Engineer: The target is thioredoxin from Clostridiaceae: MIPNIYDTDFMKEVLNEEKLVLVDFSAIWCGPCKMVAPILEEIAYENDNVKIVKMDVDVSPFISRKYRINSIPNIKFFKNGRVVDEIIGFVPKRQIEEVINRNLEQYIDEEF

The starting minibinder is: SMEELLERLRSNLDKFDIAIEMYTQAKKRGDKEIAEEFMGRIEKFKEKIMKVFELIEEGEMTEEQEEEAEELEELFKELLRRLERALQ

Backbone model:
């Protein structure tokens, strides 16, 4: 199951995570978000190289505002503390997987 | 590389911004444990950001990179002012 996280969890669960992280920005009232959720559950089950979390834009408004979430569903892709990609609106599973794969090939683990 | 330094700078500035906000909210709620946790993170990110700026000053930059560095420095100063207000 993909966990719901809140503003206070974001740094630990997303920005400090070494894996590529998909953040599914959604809300309880969002019909299309409900169609994306099972697709993301399948991907999380099948792919150990990514971490997927959900954030409710009504419950966690600071992070949603910081990352300029203007419409939902919105999937933001994070790697090493930065947004590296985004999907707005409903898309089929294969398209989400394509975005995942192009962002898994990067290596940016360099020290200061 | 300078590109990598600027990317790391922006990442640490995002974390700094978030930590200051979480500290501020926790302090208003009286949640000492969470406030202390995020104060520790604030201190660490501040140090990292300052070190990256030092490294950037030692390197050579394109005009575009110089403009970005100046923009990020302005952001850092604004975040420091916000932190100062939060500590009062």
């Amino acid at each position: 199951m993909i966990p719901n996280i809140y503003d206070t969890d974001f740094m630990k669960e997303v920005l400090n995570e070494e894996k590529l992280v998909l953040v599914d920005f959604s809300a309880i009232w969002c019909g299309p978000c409900k169609m994306v959720a099972p697709i993301l559950e399948e991907i999380a089950y099948e792919n150990d190289n990514v971490k997927i979390v959900k954030m409710d834009v009504d419950v966690s408004p600071f992070i949603s505002r910081k990352y300029r979430i203007n419409s939902i569903p919105n999937i933001k892709f994070f790697k090493n503390g930065r947004v590296v990609d985004e999907i707005i609106g409903f898309v089929p599973k294969r398209q989400i997987e394509e975005v995942i794969n192009r962002n898994l090939e990067q290596y940016i683990d360099e020290e200061f | 590389s300078m590109e990598e330094l600027l990317e790391r700078l922006r990442s640490n500035l995002d974390k700094f911004d978030i930590a200051i906000e979480m500290y501020t909210q926790a302090k208003k709620r009286g949640d000492k444990e969470i406030a202390e946790e995020f104060m520790g993170r604030i201190e660490k990110f501040k140090e990292k950001i300052m070190k990256v700026f030092e490294l950037i000053e030692e390197g050579e930059m394109t005009e575009e990179q110089e403009e970005e560095a100046e923009e990020l420095e302005e952001l850092f100063k604004e975040l420091l002012r916000r932190l100062e207000r939060a500590l009062q």

Analyst: Every structure and every effect on binding here is predicted by a model rather than measured.

Engineer: What happens with E to Q at position 4 and N to Q at position 12 of the binder?

Analyst: The mutant ranks about the same, so the starting design remains the parent sequence. Both positions lie in helix 1, and neither keeps a steady contact with the target before or after the change.

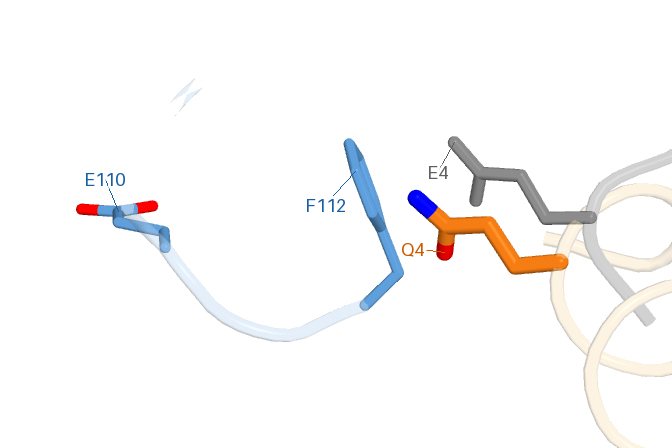
E to Q at binder position 4 with target E110 and F112, showing the old side chain in gray, the new one in orange and target residues in blue. Here and below, any dashes link polar atoms that lie close in one sampled model; the text follows the consensus of the predictions, so the two can differ.

Engineer: What about N to L at position 12 with K to Y at position 15?

Analyst: It ranks lower and is set aside. Binder K15 lies against target M11 and L15 and hydrogen bonds to target N16, whereas the mutant cannot be placed reliably. Lysine's flexible carbon chain and polar tip may suit this mixed surface, though the change at position 12 could also contribute.

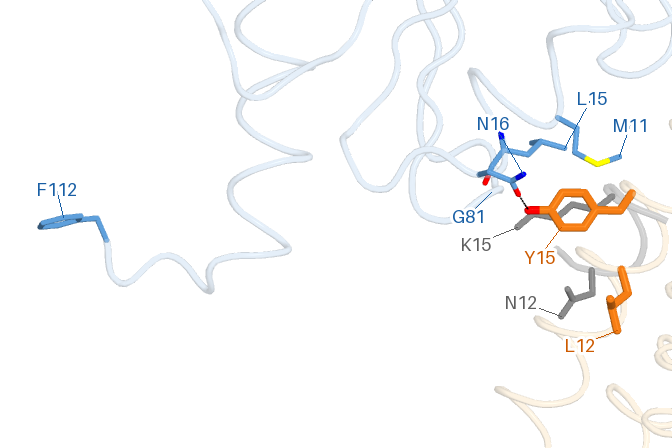
K to Y at binder position 15 and N to L at position 12, with target M11, L15, N16, G81 and F112.

Engineer: In helix 2, how do R to Y at position 41 and F to Y at position 45 fare?

Analyst: This mutant ranks far higher and becomes the parent sequence. Binder R41 only grazes target M11 and N16, while Y41 settles against M11. Binder Y45 keeps the phenylalanine's contact with M11 and adds a hydrogen bond to N16. Covering an oily methionine with aromatic rings while satisfying a nearby amide plausibly explains the gain, but the credit belongs to the pair.

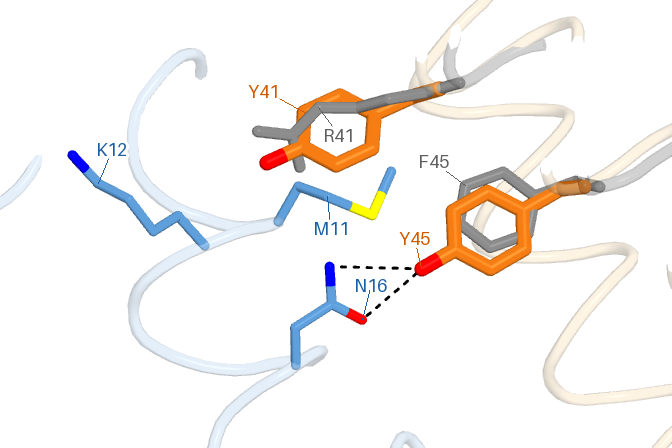
R to Y at binder position 41 and F to Y at position 45, with target M11, K12 and N16.

Engineer: And R to M at position 8 with F to N at position 38?

Analyst: Those are predicted to destabilize the complex greatly, and neither is kept. Binder F38 rests on target T8, but the smaller, polar N38 only brushes T8 and M11. Binder M8 picks up target F112. Meanwhile, binder K15 leaves target M11, L15 and N16 for N80 and G81, which suggests a shift into a less favorable position.

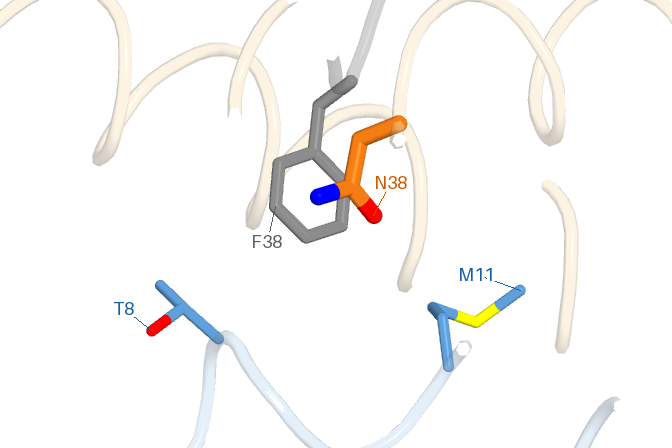
F to N at binder position 38, with target T8 and M11.

Engineer: What comes of E to Y at position 7, D to G at position 14 and Y to R at position 41?

Analyst: The mutant ranks far lower, so the parent sequence stays. No dependable binding arrangement emerges. Binder E7 has little contact with target R82 to lose, but D14 forms a salt bridge with target K66, and Y41 covers target M11. Removing both may be costly, and glycine could also loosen helix 1.

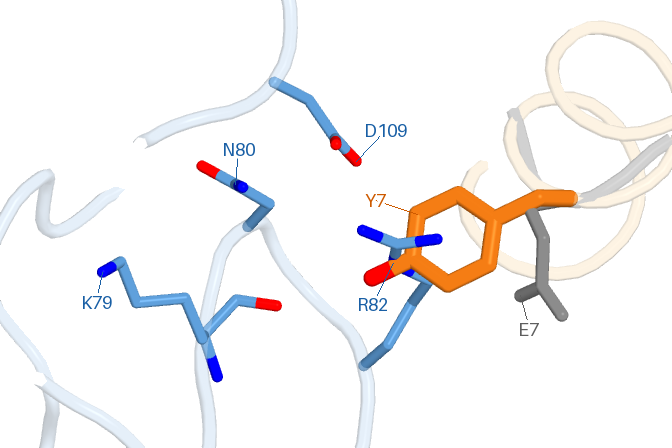
E to Y at binder position 7, overlaid on the parent sequence's pose, with target K79, N80, R82 and D109.

Engineer: Suppose we combine M to G at position 22, Q to K at position 25 and Y to R at position 41?

Analyst: That also ranks far lower and is dropped. Its placement on the target is uncertain. Binder M22 spans target D7, T8 and F62, a surface glycine has no side chain to cover, while binder Q25 has no lasting contact. The Y41 ring disappears too, so the cost cannot be assigned to one change.

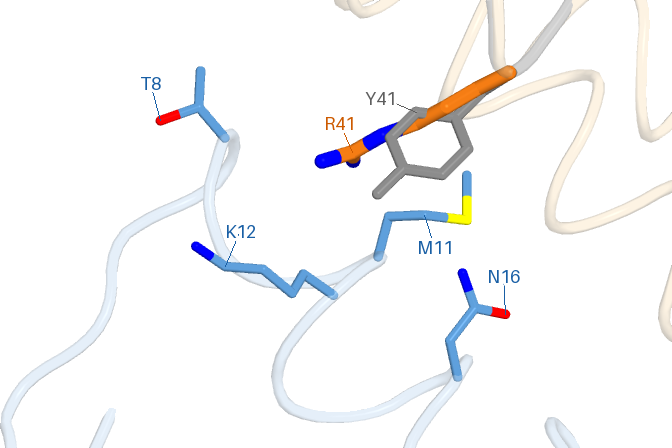
Y to R at binder position 41, overlaid on the parent sequence's pose, with target T8, M11, K12 and N16.

Engineer: How about I to L at position 18 and E to F at position 21?

Analyst: The pair is predicted to destabilize the complex substantially and is not carried forward. Binder I18 nestles among target F10, M11, F62, I63 and K66, whereas L18 reaches F10, M11 and L15. Binder F21 keeps the glutamate's contact with target F62 and adds K66, but binder D14 loses its salt bridge to that lysine. The new shapes may seat helix 1 differently, even though leucine is about as hydrophobic as isoleucine.

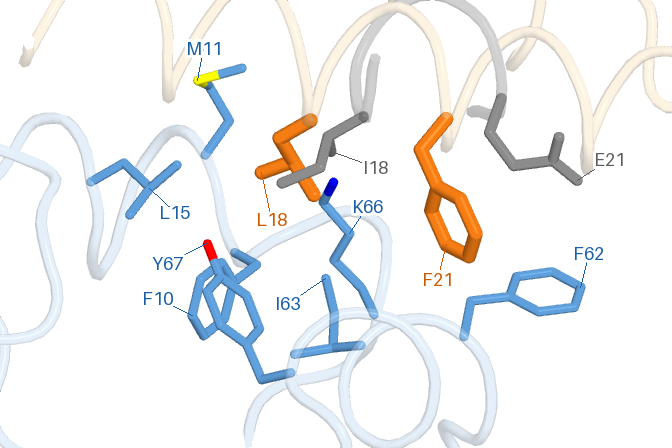
I to L at binder position 18 and E to F at position 21, with target F10, M11, L15, F62, I63 and K66.

Engineer: What about I to D at position 18, M to L at position 22 and F to S at position 38?

Analyst: It ranks far lower, leaving the parent sequence in place. There is no trustworthy model of the bound mutant. Aspartate would put a charge into the largely hydrophobic patch that binder I18 occupies, which is probably costly. The other changes may disturb packing around target T8 and F62.

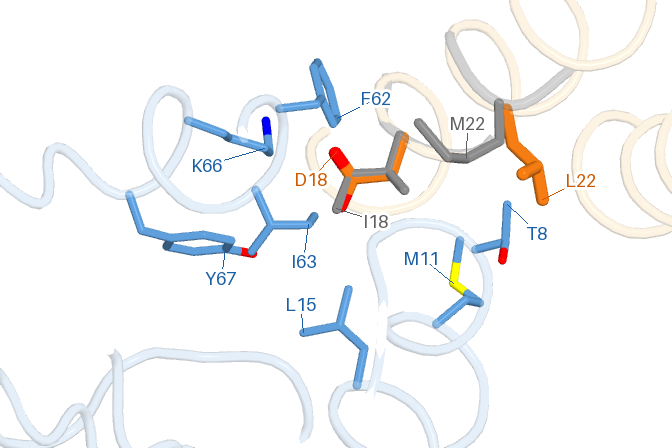
I to D at binder position 18 and M to L at position 22, overlaid on the parent sequence's pose, with target T8, M11, F62, I63 and K66.

Engineer: Where does R to Y at position 10 with I to V at position 18 land?

Analyst: It ranks higher and is the new parent sequence. Binder R10 has no steady partner, but Y10 lies against target R82, whose flat charged group can pair well with a ring. Binder V18 retains target M11, F62, I63 and K66, trading F10 for L15. Valine branches next to the backbone as isoleucine does, which may preserve the fit. Either change could supply the gain.

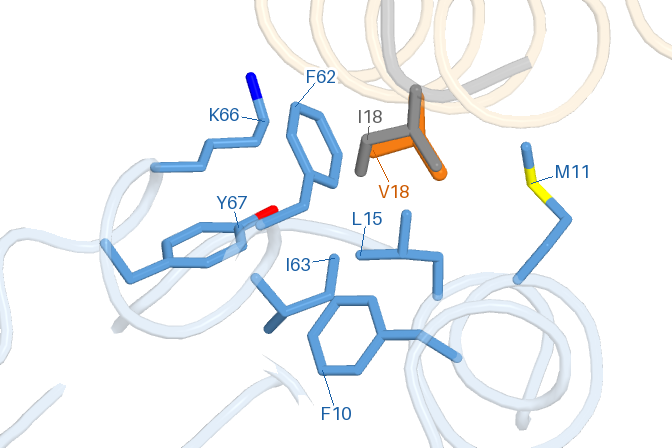
I to V at binder position 18, with target F10, M11, L15, F62, I63 and K66.

Engineer: And V to L at position 18 with Q to F at position 25?

Analyst: This mutant ranks far lower and is discarded. Binder L18 loses target L15 and F62, and F25 lacks even the glutamine's faint contact with F62. Binder Y45 also comes off target M11. Both mutants with L18 lose the salt bridge from binder D14 to target K66, which points toward leucine's shape, although neither isolates it.

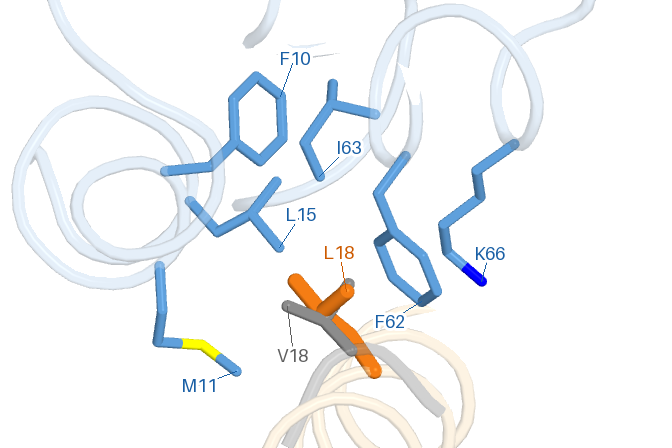
V to L at binder position 18, with target M11, L15, F62, I63 and K66.

Engineer: What follows from E to D at position 7, K to R at position 15 and Y to L at position 41?

Analyst: They are predicted to destabilize the complex greatly, so none is kept. Binder D7 preserves the salt bridge to target R82, and R15 preserves the lysine's contacts while adding a hydrogen bond to the backbone of target L15. However, binder L41 hardly reaches target M11, binder V18 loses target L15, and binder S11 exchanges target N80 and R82 for G81. Poorer coverage of the hydrophobic patch may outweigh the added bond.

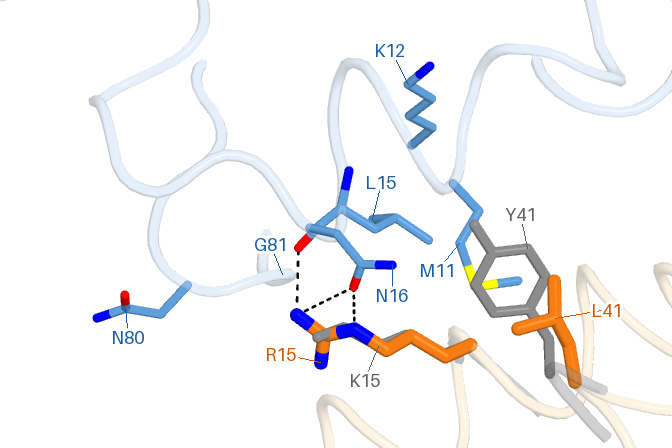
K to R at binder position 15 and Y to L at position 41, with target M11, L15, N16, N80 and G81.

Engineer: How do S to E at position 11 and F to H at position 38 compare?

Analyst: The mutant ranks far lower, and the parent sequence stands. Binder E11 gains a salt bridge with target R82 but gives up serine's hydrogen bond to the backbone of target N80. Binder H38 only skims target T8 and M11. As with asparagine there, a more polar residue may be a poor substitute for phenylalanine against T8, though E11 could share the blame.

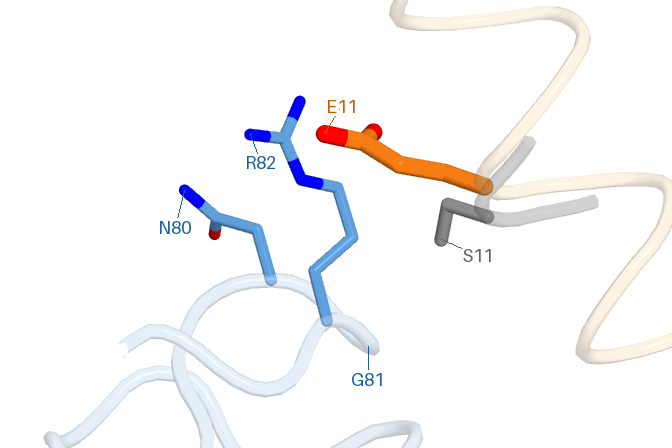
S to E at binder position 11, with target N80, G81 and R82.

Engineer: What about Y to A at position 10 and E to V at position 21?

Analyst: It ranks roughly level with the parent sequence, which is retained. Binder A10 still meets target R82, and binder V21 still meets target F62. Neither the ring at 10 nor the charge at 21 seems essential, although opposing effects could be cancelling.

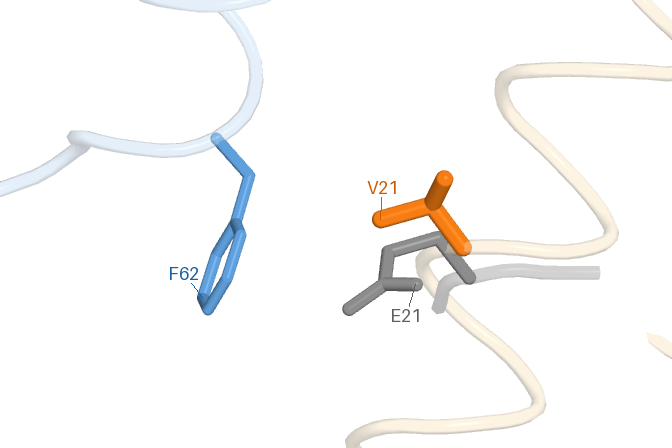
E to V at binder position 21, with target F62.

Engineer: And S to A at position 11, A to G at position 19 and E to M at position 21?

Analyst: Together they are predicted to stabilize the complex, and this mutant becomes the parent sequence. Binder A11 loses the hydrogen bond to target N80 but fits against G81 as well as R82 of the target. Binder G19, like the alanine, only grazes target M11. Binder M21 extends across target F62 and K66, where glutamate meets just F62. A flexible nonpolar chain may suit that ring and the lysine's carbon stem, but the contributions are not separated.

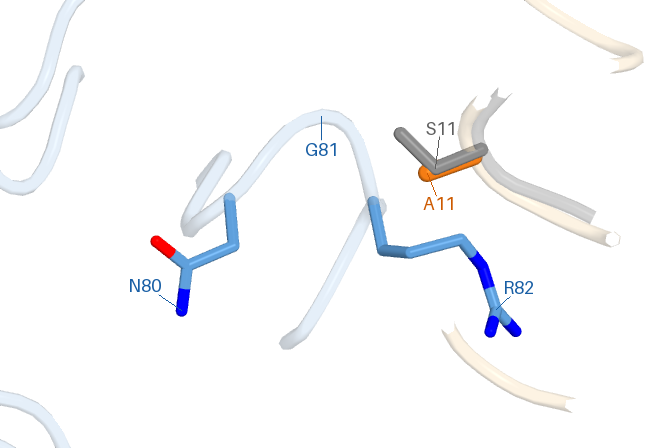
S to A at binder position 11, with target N80, G81 and R82.

Engineer: What happens with G to V at position 19, Q to W at position 25 and Y to R at position 41?

Analyst: That ranks far lower and is not kept. The prediction finds no convincing way to seat it. In the parent sequence, binder Q25 now rests on target F62, so tryptophan might crowd that spot. Valine adds bulk near target M11, while the change at 41 removes a ring that covers it.

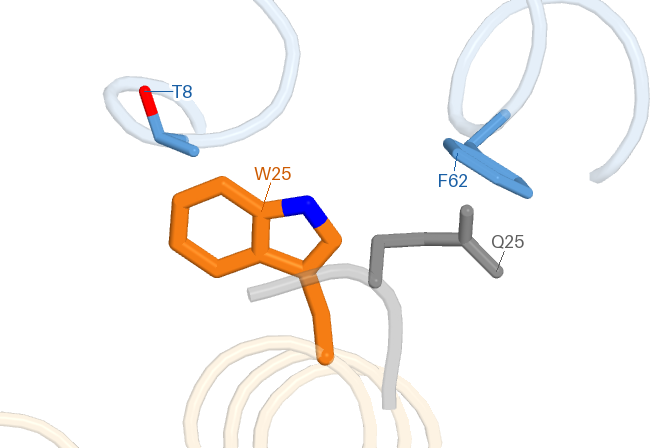
Q to W at binder position 25, with target T8 and F62.

Engineer: How about A to G at position 26 and E to R at position 68?

Analyst: The ranking is essentially unchanged, and the parent sequence stays. Neither position 26 in helix 1 nor position 68 in helix 3 holds on to the target in either form. Binder I34 gains contact with target T8, without evident benefit.

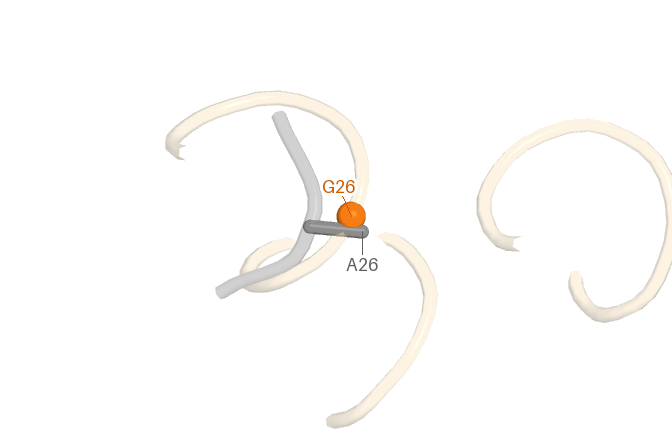
A to G at binder position 26, with no target residue close enough to draw.

Engineer: What of Y to Q at position 10, K to Y at position 15 and M to R at position 22?

Analyst: The mutant ranks far lower and is set aside. Its bound arrangement is unresolved. It replaces the binder residues facing target R82, the M11, L15 and N16 patch, and the D7, T8 and F62 patch all at once. Both mutants with Y15 lack a reliable placement, which makes that change a suspect without isolating it.

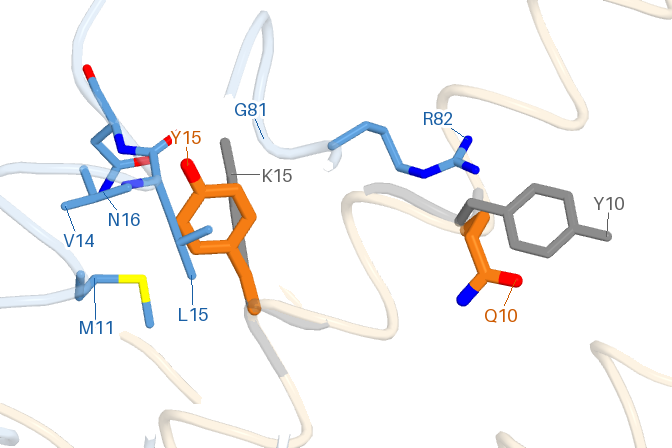
K to Y at binder position 15 and Y to Q at position 10, overlaid on the parent sequence's pose, with target M11, L15, N16 and R82.

Engineer: And G to I at position 19 with R to L at position 29?

Analyst: These are predicted to destabilize the complex greatly and are dropped. Binder G19 and R29 only brush target M11 and T8, respectively, and the mutant has no credible placement, so contacts alone do not explain the result. Since valine at 19 also appears in a much poorer mutant, there may be room only for a small residue.

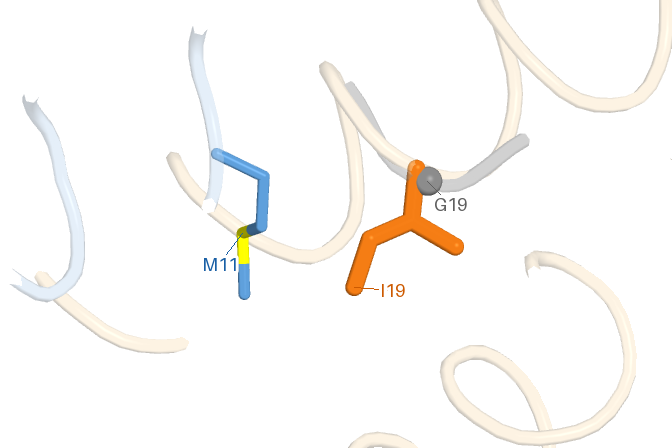
G to I at binder position 19, with target M11.

Engineer: Which design ranks highest overall?

Analyst: The current parent sequence, which ranks far higher than the start. It carries Y10, A11, V18, G19, M21, Y41 and Y45: SMEELLERLYANLDKFDVGIMMYTQAKKRGDKEIAEEFMGYIEKYKEKIMKVFELIEEGEMTEEQEEEAEELEELFKELLRRLERALQ

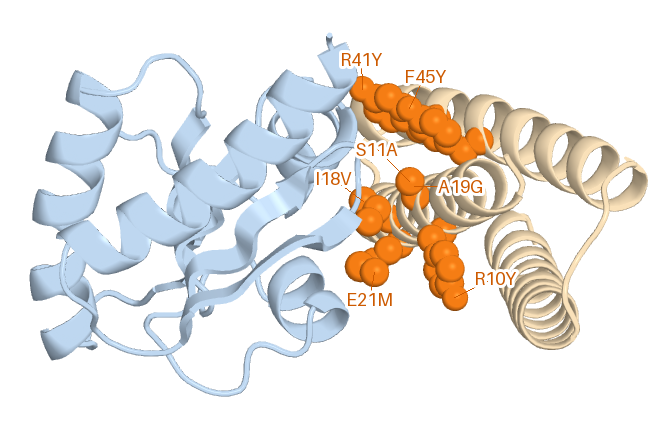
The whole final complex, with the target pale blue, the binder pale orange and side chains that differ from the start as orange spheres.

Engineer: So what does this target want from a binder?

Analyst: The predictions favor covering the hydrophobic surface around target M11, L15, F62 and I63. On the binder, that means valine or isoleucine at 18, methionines at 21 and 22, tyrosines at 41 and 45 over target M11, and phenylalanine at 38 against target T8. Around that core, binder K15 and Y45 hydrogen bond to target N16, acidic binder D14 and D17 pair with target K66, and binder E7 pairs with target R82. Small residues are favored at binder positions 11 and 19, while 10 and 21 appear more tolerant.

Mutants rank lower when they carry leucine or aspartate at 18, tyrosine at 15, a branched residue at 19 or a polar one at 38, or when they give up D14, M22 or Y41. Those changes all come in combinations, so they are patterns to avoid rather than established individual effects.